The target is a SnoaL-like protein from Actinomycetes.

Target sequence: MTAVHPNVETLRAVYRDLTCIGDHLDEHAVLHPATRAVDPDAGEVRGAAAVQRWEVDLVDSTDATLVMDVQHITANDHFGAVLGTLRARFGDQEFTEAFCGLWRFRDGRIVEHWENIYDPRRLAAIASADRRSG

Starting minibinder sequence: MSEEEEGSRKLTPEQLDEWEERIKSSVSEAIGKLTDEVPFEELEEYKEDLLDEIIETLRIILRRRRRR

Modelled complex:
């Protein structure tokens, strides 16, 4: 019998496939984007539907090449952290950087998530260039 | 020079400090949301332990990138 915390199992599932995050979100969940570190106008993503869409849009922006290579998960009833390496291709640009995802839980549901990435400036630049699909 | 890894940019000492401060700020914000459920001193001890765990792990991850 393994004494793995349910919130750890939730985080493993989410990082295996970010597009399935909606199964675990609280209705009023809030996500804080990694680009907030360099974009003073960055807002919060509020609500389960919006957070789900955010993750789907991220995966789609990499043409489904996104891999979250998890190296550490820790969680208790209230909080969790996931650390590892994000690998993705945005157009012709490869992006590989350390990440630290912070997660708040209530009753086994995700209520808040903070995205953190090692080089948020480069990520923001890539995201801006991607919008000019031209 | 720190620019020798063209494909995976190293941050300057100042940028590393900002990265760690961003993590610390995010942890403090998240833990602060628990003040109605957990006594303050327990939260502070948990926060310190969690930050130590996070920073140690990040340093391991960043060392592995330098081997390239």
């Amino acid at each position: 019998m393994t004494a793995v915390h349910p919130n750890v199992e939730t985080l493993r599932a989410v990082y295996r496939d970010l597009t399935c995050i909606g199964d675990h979100l609280d209705e009023h969940a809030v996500l804080h984007p990694a680009t907030r570190a360099v974009d003073p106008d960055a807002g919060e993503v509020r609500g389960a539907a919006a957070v789900q869409r955010w993750e789907v849009d991220l995966v789609d922006s990499t043409d489904a090449t996104l891999v979250m290579d998890v190296q550490h998960i820790t969680a208790n009833d209230h909080f969790g952290a996931v650390l590892g390496t994000l690998r993705a291709r945005f157009g012709d640009q490869e992006f590989t950087e350390a990440f630290c995802g912070l997660w708040r839980f209530r009753d086994g549901r995700i209520v808040e998530h903070w995205e953190n990435i090692y080089d948020p400036r480069r990520l923001a630049a890539i995201a801006s260039a991607d919008r000019r699909s031209g | 020079m720190s620019e020798e890894e063209e494909g995976s940019r190293k941050l300057t000492p100042e940028q590393l400090d900002e990265w760690e401060e961003r993590i610390k700020s995010s942890v403090s914000e998240a833990i602060g949301k628990l003040t109605d459920e957990v006594p303050f001193e327990e939260l502070e001890e948990y926060k310190e332990d969690l930050l130590d765990e996070i920073i140690e792990t990040l340093r391991i991850i960043l060392r592995r990138r330098r081997r390239r």

All structures and outcomes described here are computed predictions, and no binding has been measured.

The first mutant carries V27G, and its modelled interaction is much weaker than that of the starting design, which serves as the reference until a mutant improves on it. In the binder's first helix, V27 rests against target L102. Glycine removes that hydrophobic side chain and tends to destabilize helices, and either effect could explain why the mutant has no reliable placement on the target.

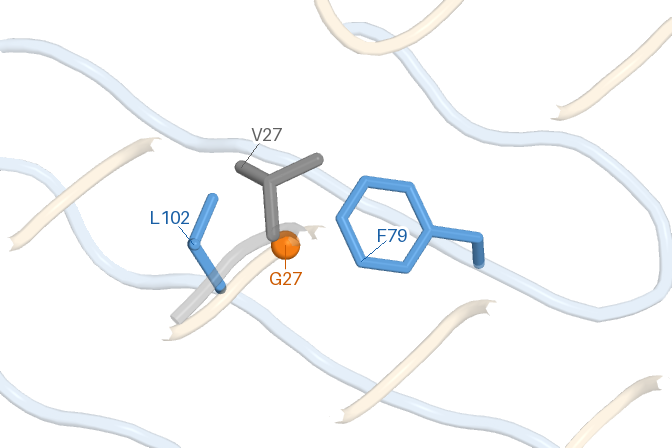
V27G near target F79 and L102, with the old side chain in gray, the new residue in orange and the target's residues in blue. Here and below, any dashes link polar atoms that lie close in one sampled model; the text goes by what most predictions agree on, which may be fewer bonds.

Changing L11F and I54A together is expected to hurt. Binder L11 lies in a loop against target Y118, while I54, in the second helix, covers target A81 and L83. Alanine probably leaves a gap over those strand residues, but the mutant's position is uncertain and the two effects cannot be separated.

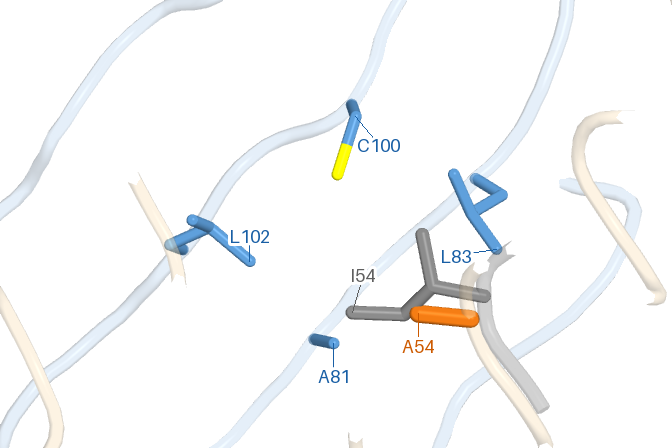
I54A with target A81, L83, C100 and L102.

With L58K and R64V, the modelled interaction gets much weaker. Binder L58, in the second helix, meets target L83, whereas the loop residue R64 only grazes target Q71. No dependable arrangement emerges for the mutant. Placing a charge against a hydrophobic surface seems the likelier cause, although R64V may contribute.

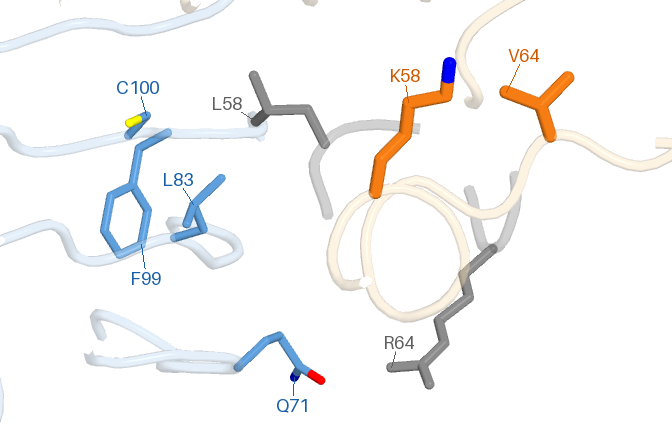
L58K and R64V with target Q71, L83, F99 and C100.

Y46L weakens the modelled interaction. The tyrosine, in the binder's second helix, lies against target F79, but leucine loses that contact and merely brushes target N76. A new hydrogen bond from binder E53 to target T74 does not compensate. Hydrophobicity alone appears insufficient here, perhaps because the ring's reach is needed.

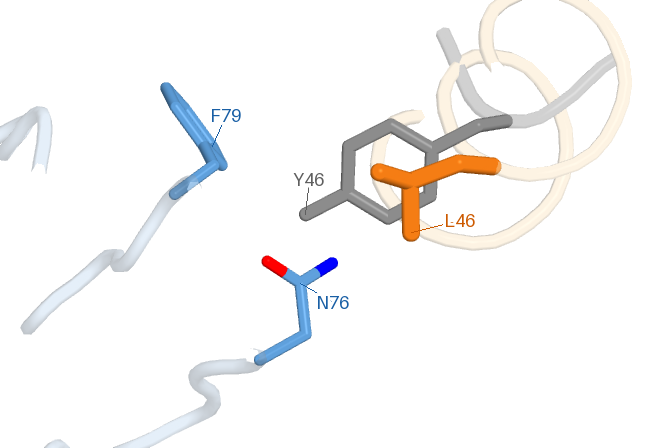
Y46L beside target N76 and F79.

The pair R22K and I23Y is expected to hurt badly. In the first helix, R22 touches target A37 and lies near the like charge of target R36, while I23 fits against target C100 and N116. Lysine keeps the positive charge, and tyrosine may be too bulky for the space isoleucine fills. The mutant cannot be placed with confidence, so this reading is tentative.

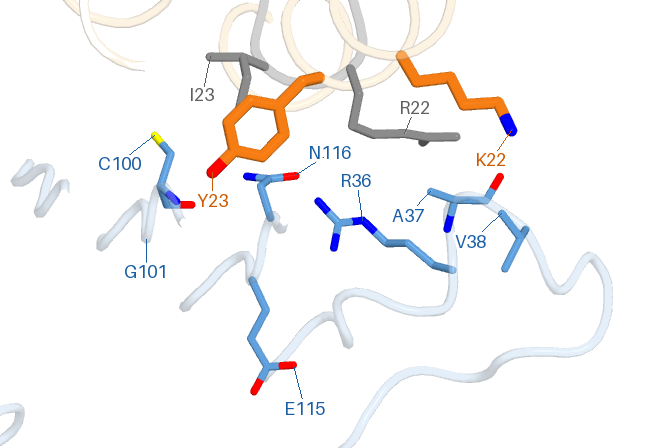
R22K and I23Y laid onto the reference pose, near target R36, A37, C100 and N116.

L11A leaves the modelled interaction about the same. Alanine still reaches target Y118 from the binder's loop, suggesting that a large side chain is unnecessary here. The change is not kept.

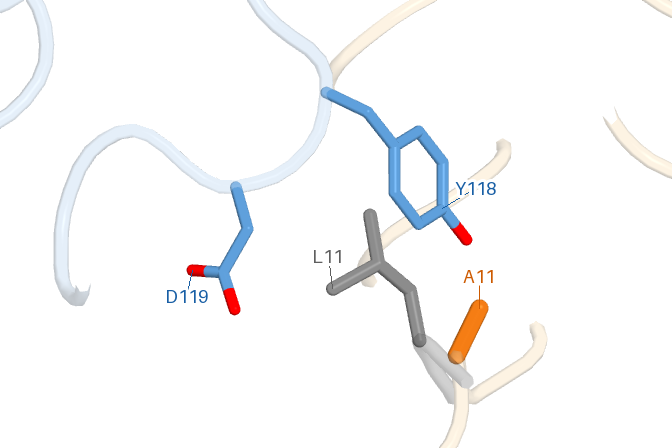
L11A beside target Y118 and D119.

When Y46T is combined with L62V, the modelled interaction gets weaker. Both sit in the second helix. Threonine gives up the contact with target F79 and only skims target N76, while valine loses the leucine's contact with target Y118. Either loss could be responsible, though the first resembles what happens with Y46L.

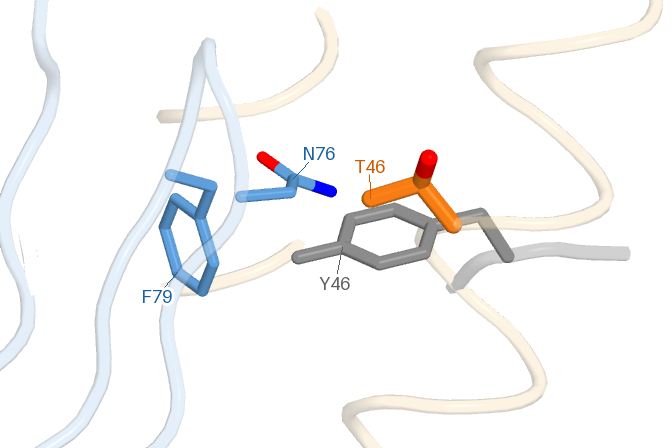
Y46T beside target N76 and F79.

The mutant with L34Q and E37K is predicted to interact more weakly. Near the end of the first helix, L34 leans on target H78 and E37 forms a hydrogen bond to it. One change makes a hydrophobic side chain polar and the other reverses a charge, so both could loosen this end, but the mutant's pose is too uncertain to tell.

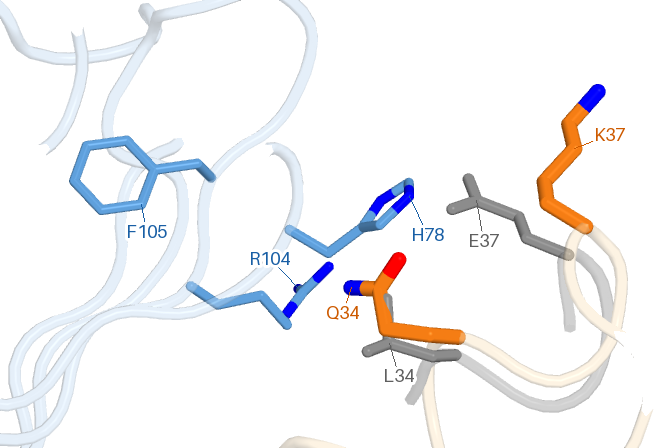
L34Q and E37K with target H78, R104 and F105.

L62V on its own is expected to be neutral, and the starting design remains the reference. This time valine preserves the contact with target Y118. The earlier setback with Y46T and L62V therefore probably stems from Y46T or from the combination.

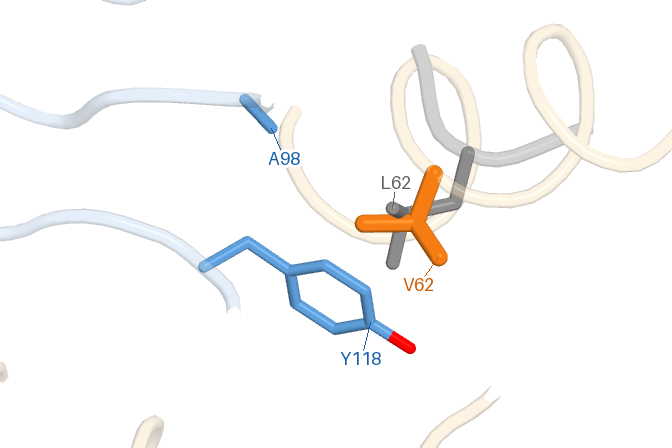
L62V beside target A98 and Y118.

With E6N and R22Y, the modelled interaction gets much stronger. Binder position 6, in a loop, has no lasting contact before or after. Y22 keeps the packing against target A37 while removing a positive charge from beside target R36. Elsewhere, binder S26 gains a hydrogen bond to target N116, and binder K33 and L34 gain contacts with target W114 and F79, respectively.

Replacing a repelled charge with an aromatic ring is a plausible explanation, but neither change is tested alone. The same charges also move apart in L11A without benefit, so relief of repulsion may be only part of the reason. This mutant becomes the reference, and both changes are carried forward.

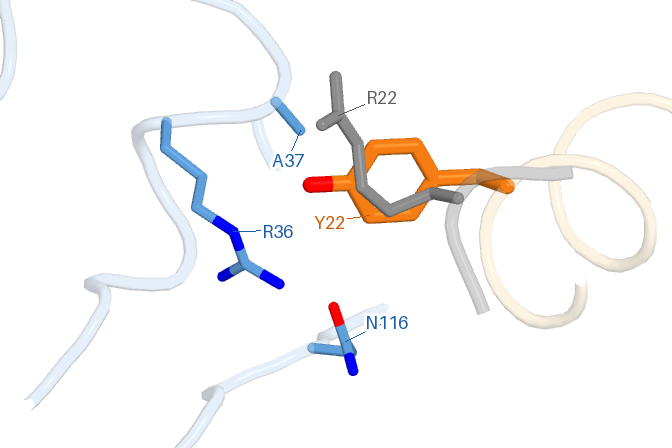
R22Y with target R36, A37 and N116.

Adding L50A and E53K greatly weakens the modelled interaction. In the second helix, A50 still touches target F79, but K53 loses the glutamate's hydrogen bond to target H72 and its packing against target H72 and T74. The binder shifts, and its I54 leaves target L83. Both the lost polar contact and the smaller side chain at position 50 may unseat the helix.

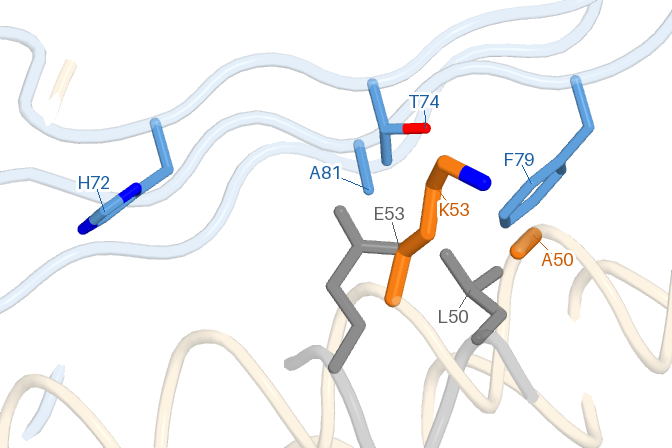
L50A and E53K with target H72, T74, F79 and A81.

E37D is expected to help. In the reference, binder E37 forms a hydrogen bond to target H78 and a salt bridge with target R106. The shorter aspartate keeps only the salt bridge. Further back along the first helix, E18 gains a hydrogen bond to target Y118, and W19 adds contacts with target C100 and N116. The shorter acid may let the helix settle more favorably, although some packing is lost elsewhere. E37D joins E6N and R22Y in the new reference.

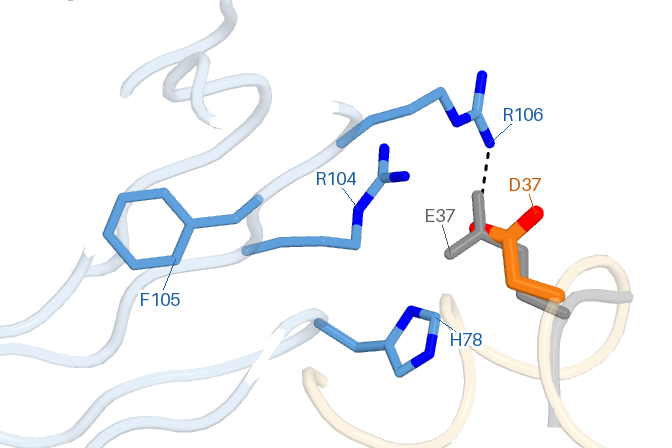
E37D with target H78, R104, F105 and R106.

Together, W19F and K33Q make the modelled interaction far weaker. Both lie in the first helix. W19 spreads across target A98, F99, C100, N116, I117 and Y118, and the smaller phenylalanine no longer reaches C100 or N116. Glutamine loses the lysine's salt bridge with target E112 and most of its packing against target R104 and W114. Each loss could be costly, and their shares are unknown.

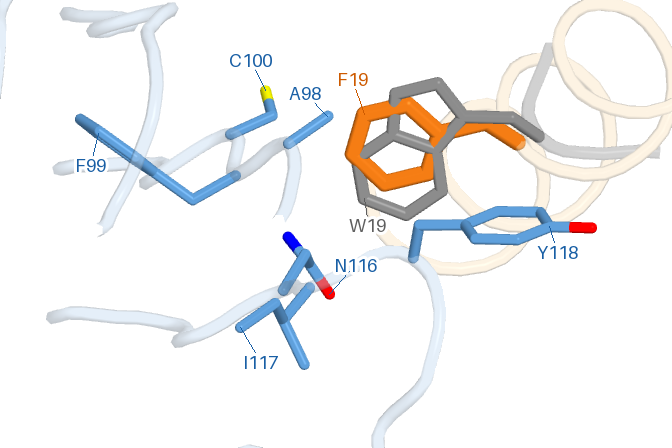
W19F with target A98, F99, C100, N116, I117 and Y118.

The combination of I23V and S26T is expected to hurt considerably. In the middle of the first helix, the shorter V23 scarcely reaches target C100. T26 lies against target L102 and W114 but lacks the serine's hydrogen bond to target N116. Both changes are chemically conservative, which suggests that this stretch needs a precise fit.

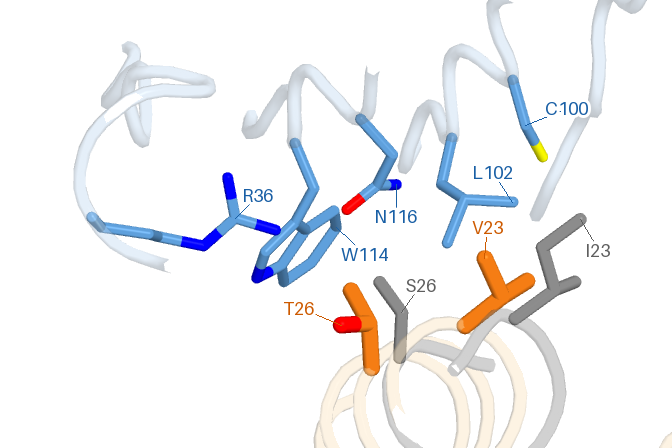
I23V and S26T with target R36, C100, L102, W114 and N116.

After Y46E, the modelled interaction is much weaker. The binder's tyrosine rests on target N76 and F79, whereas glutamate makes no sustained contact. Leucine, threonine and glutamate all lose F79, supporting the inference that an aromatic ring suits this position.

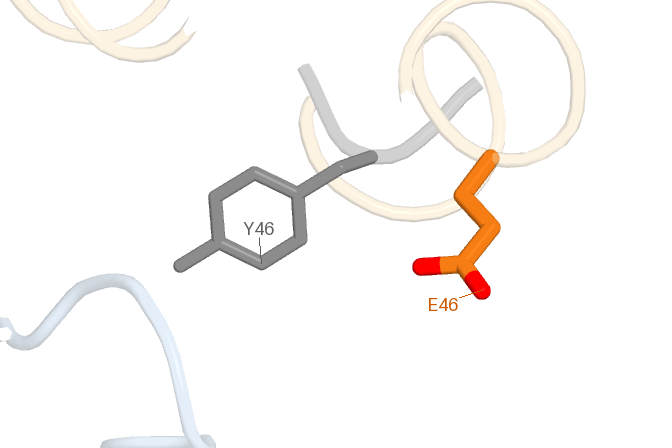
Y46E, with the reference binder laid onto the mutant's pose and no target residue near enough to be drawn.

R9T is expected to hurt. From the loop before the first helix, R9 lies along target E97 and forms a salt bridge with it. Threonine, short and uncharged, only grazes target T96, and the hydrogen bond from binder E18 to target Y118 also disappears. The charge pair probably helps to hold this loop in place.

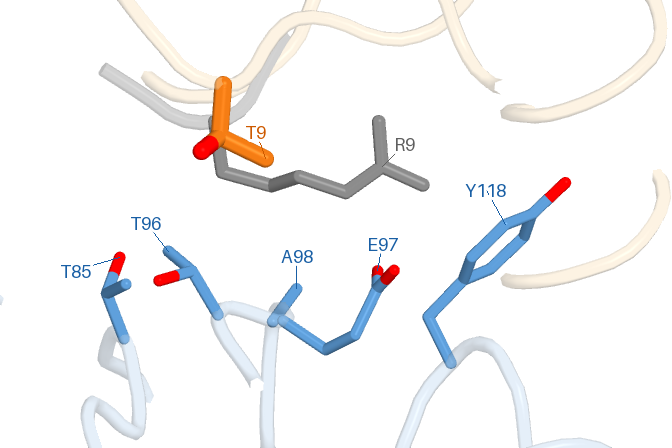
R9T with target T85, T96, E97, A98 and Y118.

The best design overall carries E6N, R22Y and E37D. Its interface is predicted with confidence, and its modelled interaction is much stronger than that of the starting design.

Final sequence: MSEEENGSRKLTPEQLDEWEEYIKSSVSEAIGKLTDDVPFEELEEYKEDLLDEIIETLRIILRRRRRR

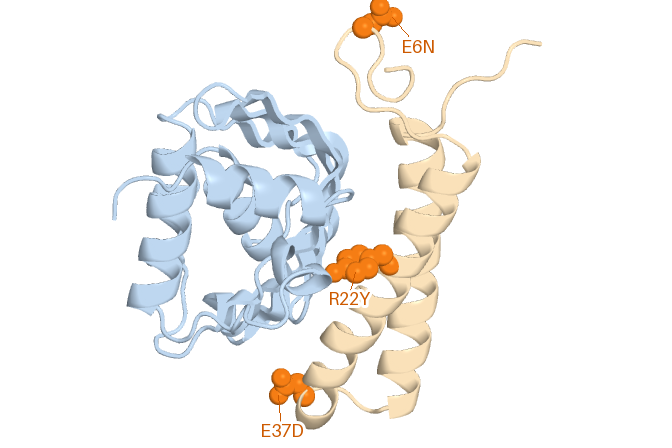
The whole final complex, with the target in pale blue, the binder in pale orange and the side chains changed by E6N, R22Y and E37D as orange spheres.

For this target, the predictions favor two helices that lay hydrophobic side chains across its strands. The clearest cases are binder V27 against target L102 and an aromatic Y46 against target F79. Paired changes suggest, less directly, keeping the binder's large W19 ring, a snug I23, and hydrophobic L34, L50, I54 and L58. Binder positions 11 and 62 tolerate smaller hydrophobic residues.

Around this core, the predictions favor matched polar partners: binder R9 with target E97, a short acid at binder position 37 with target R106, and probably binder K33, S26 and E53 with target E112, N116 and H72, respectively. A neutral aromatic residue at binder position 22 appears preferable to a positive one beside target R36. The changes to avoid are those that hollow out or crowd the core, put charges on its hydrophobic contacts, or break the salt bridges at its edges.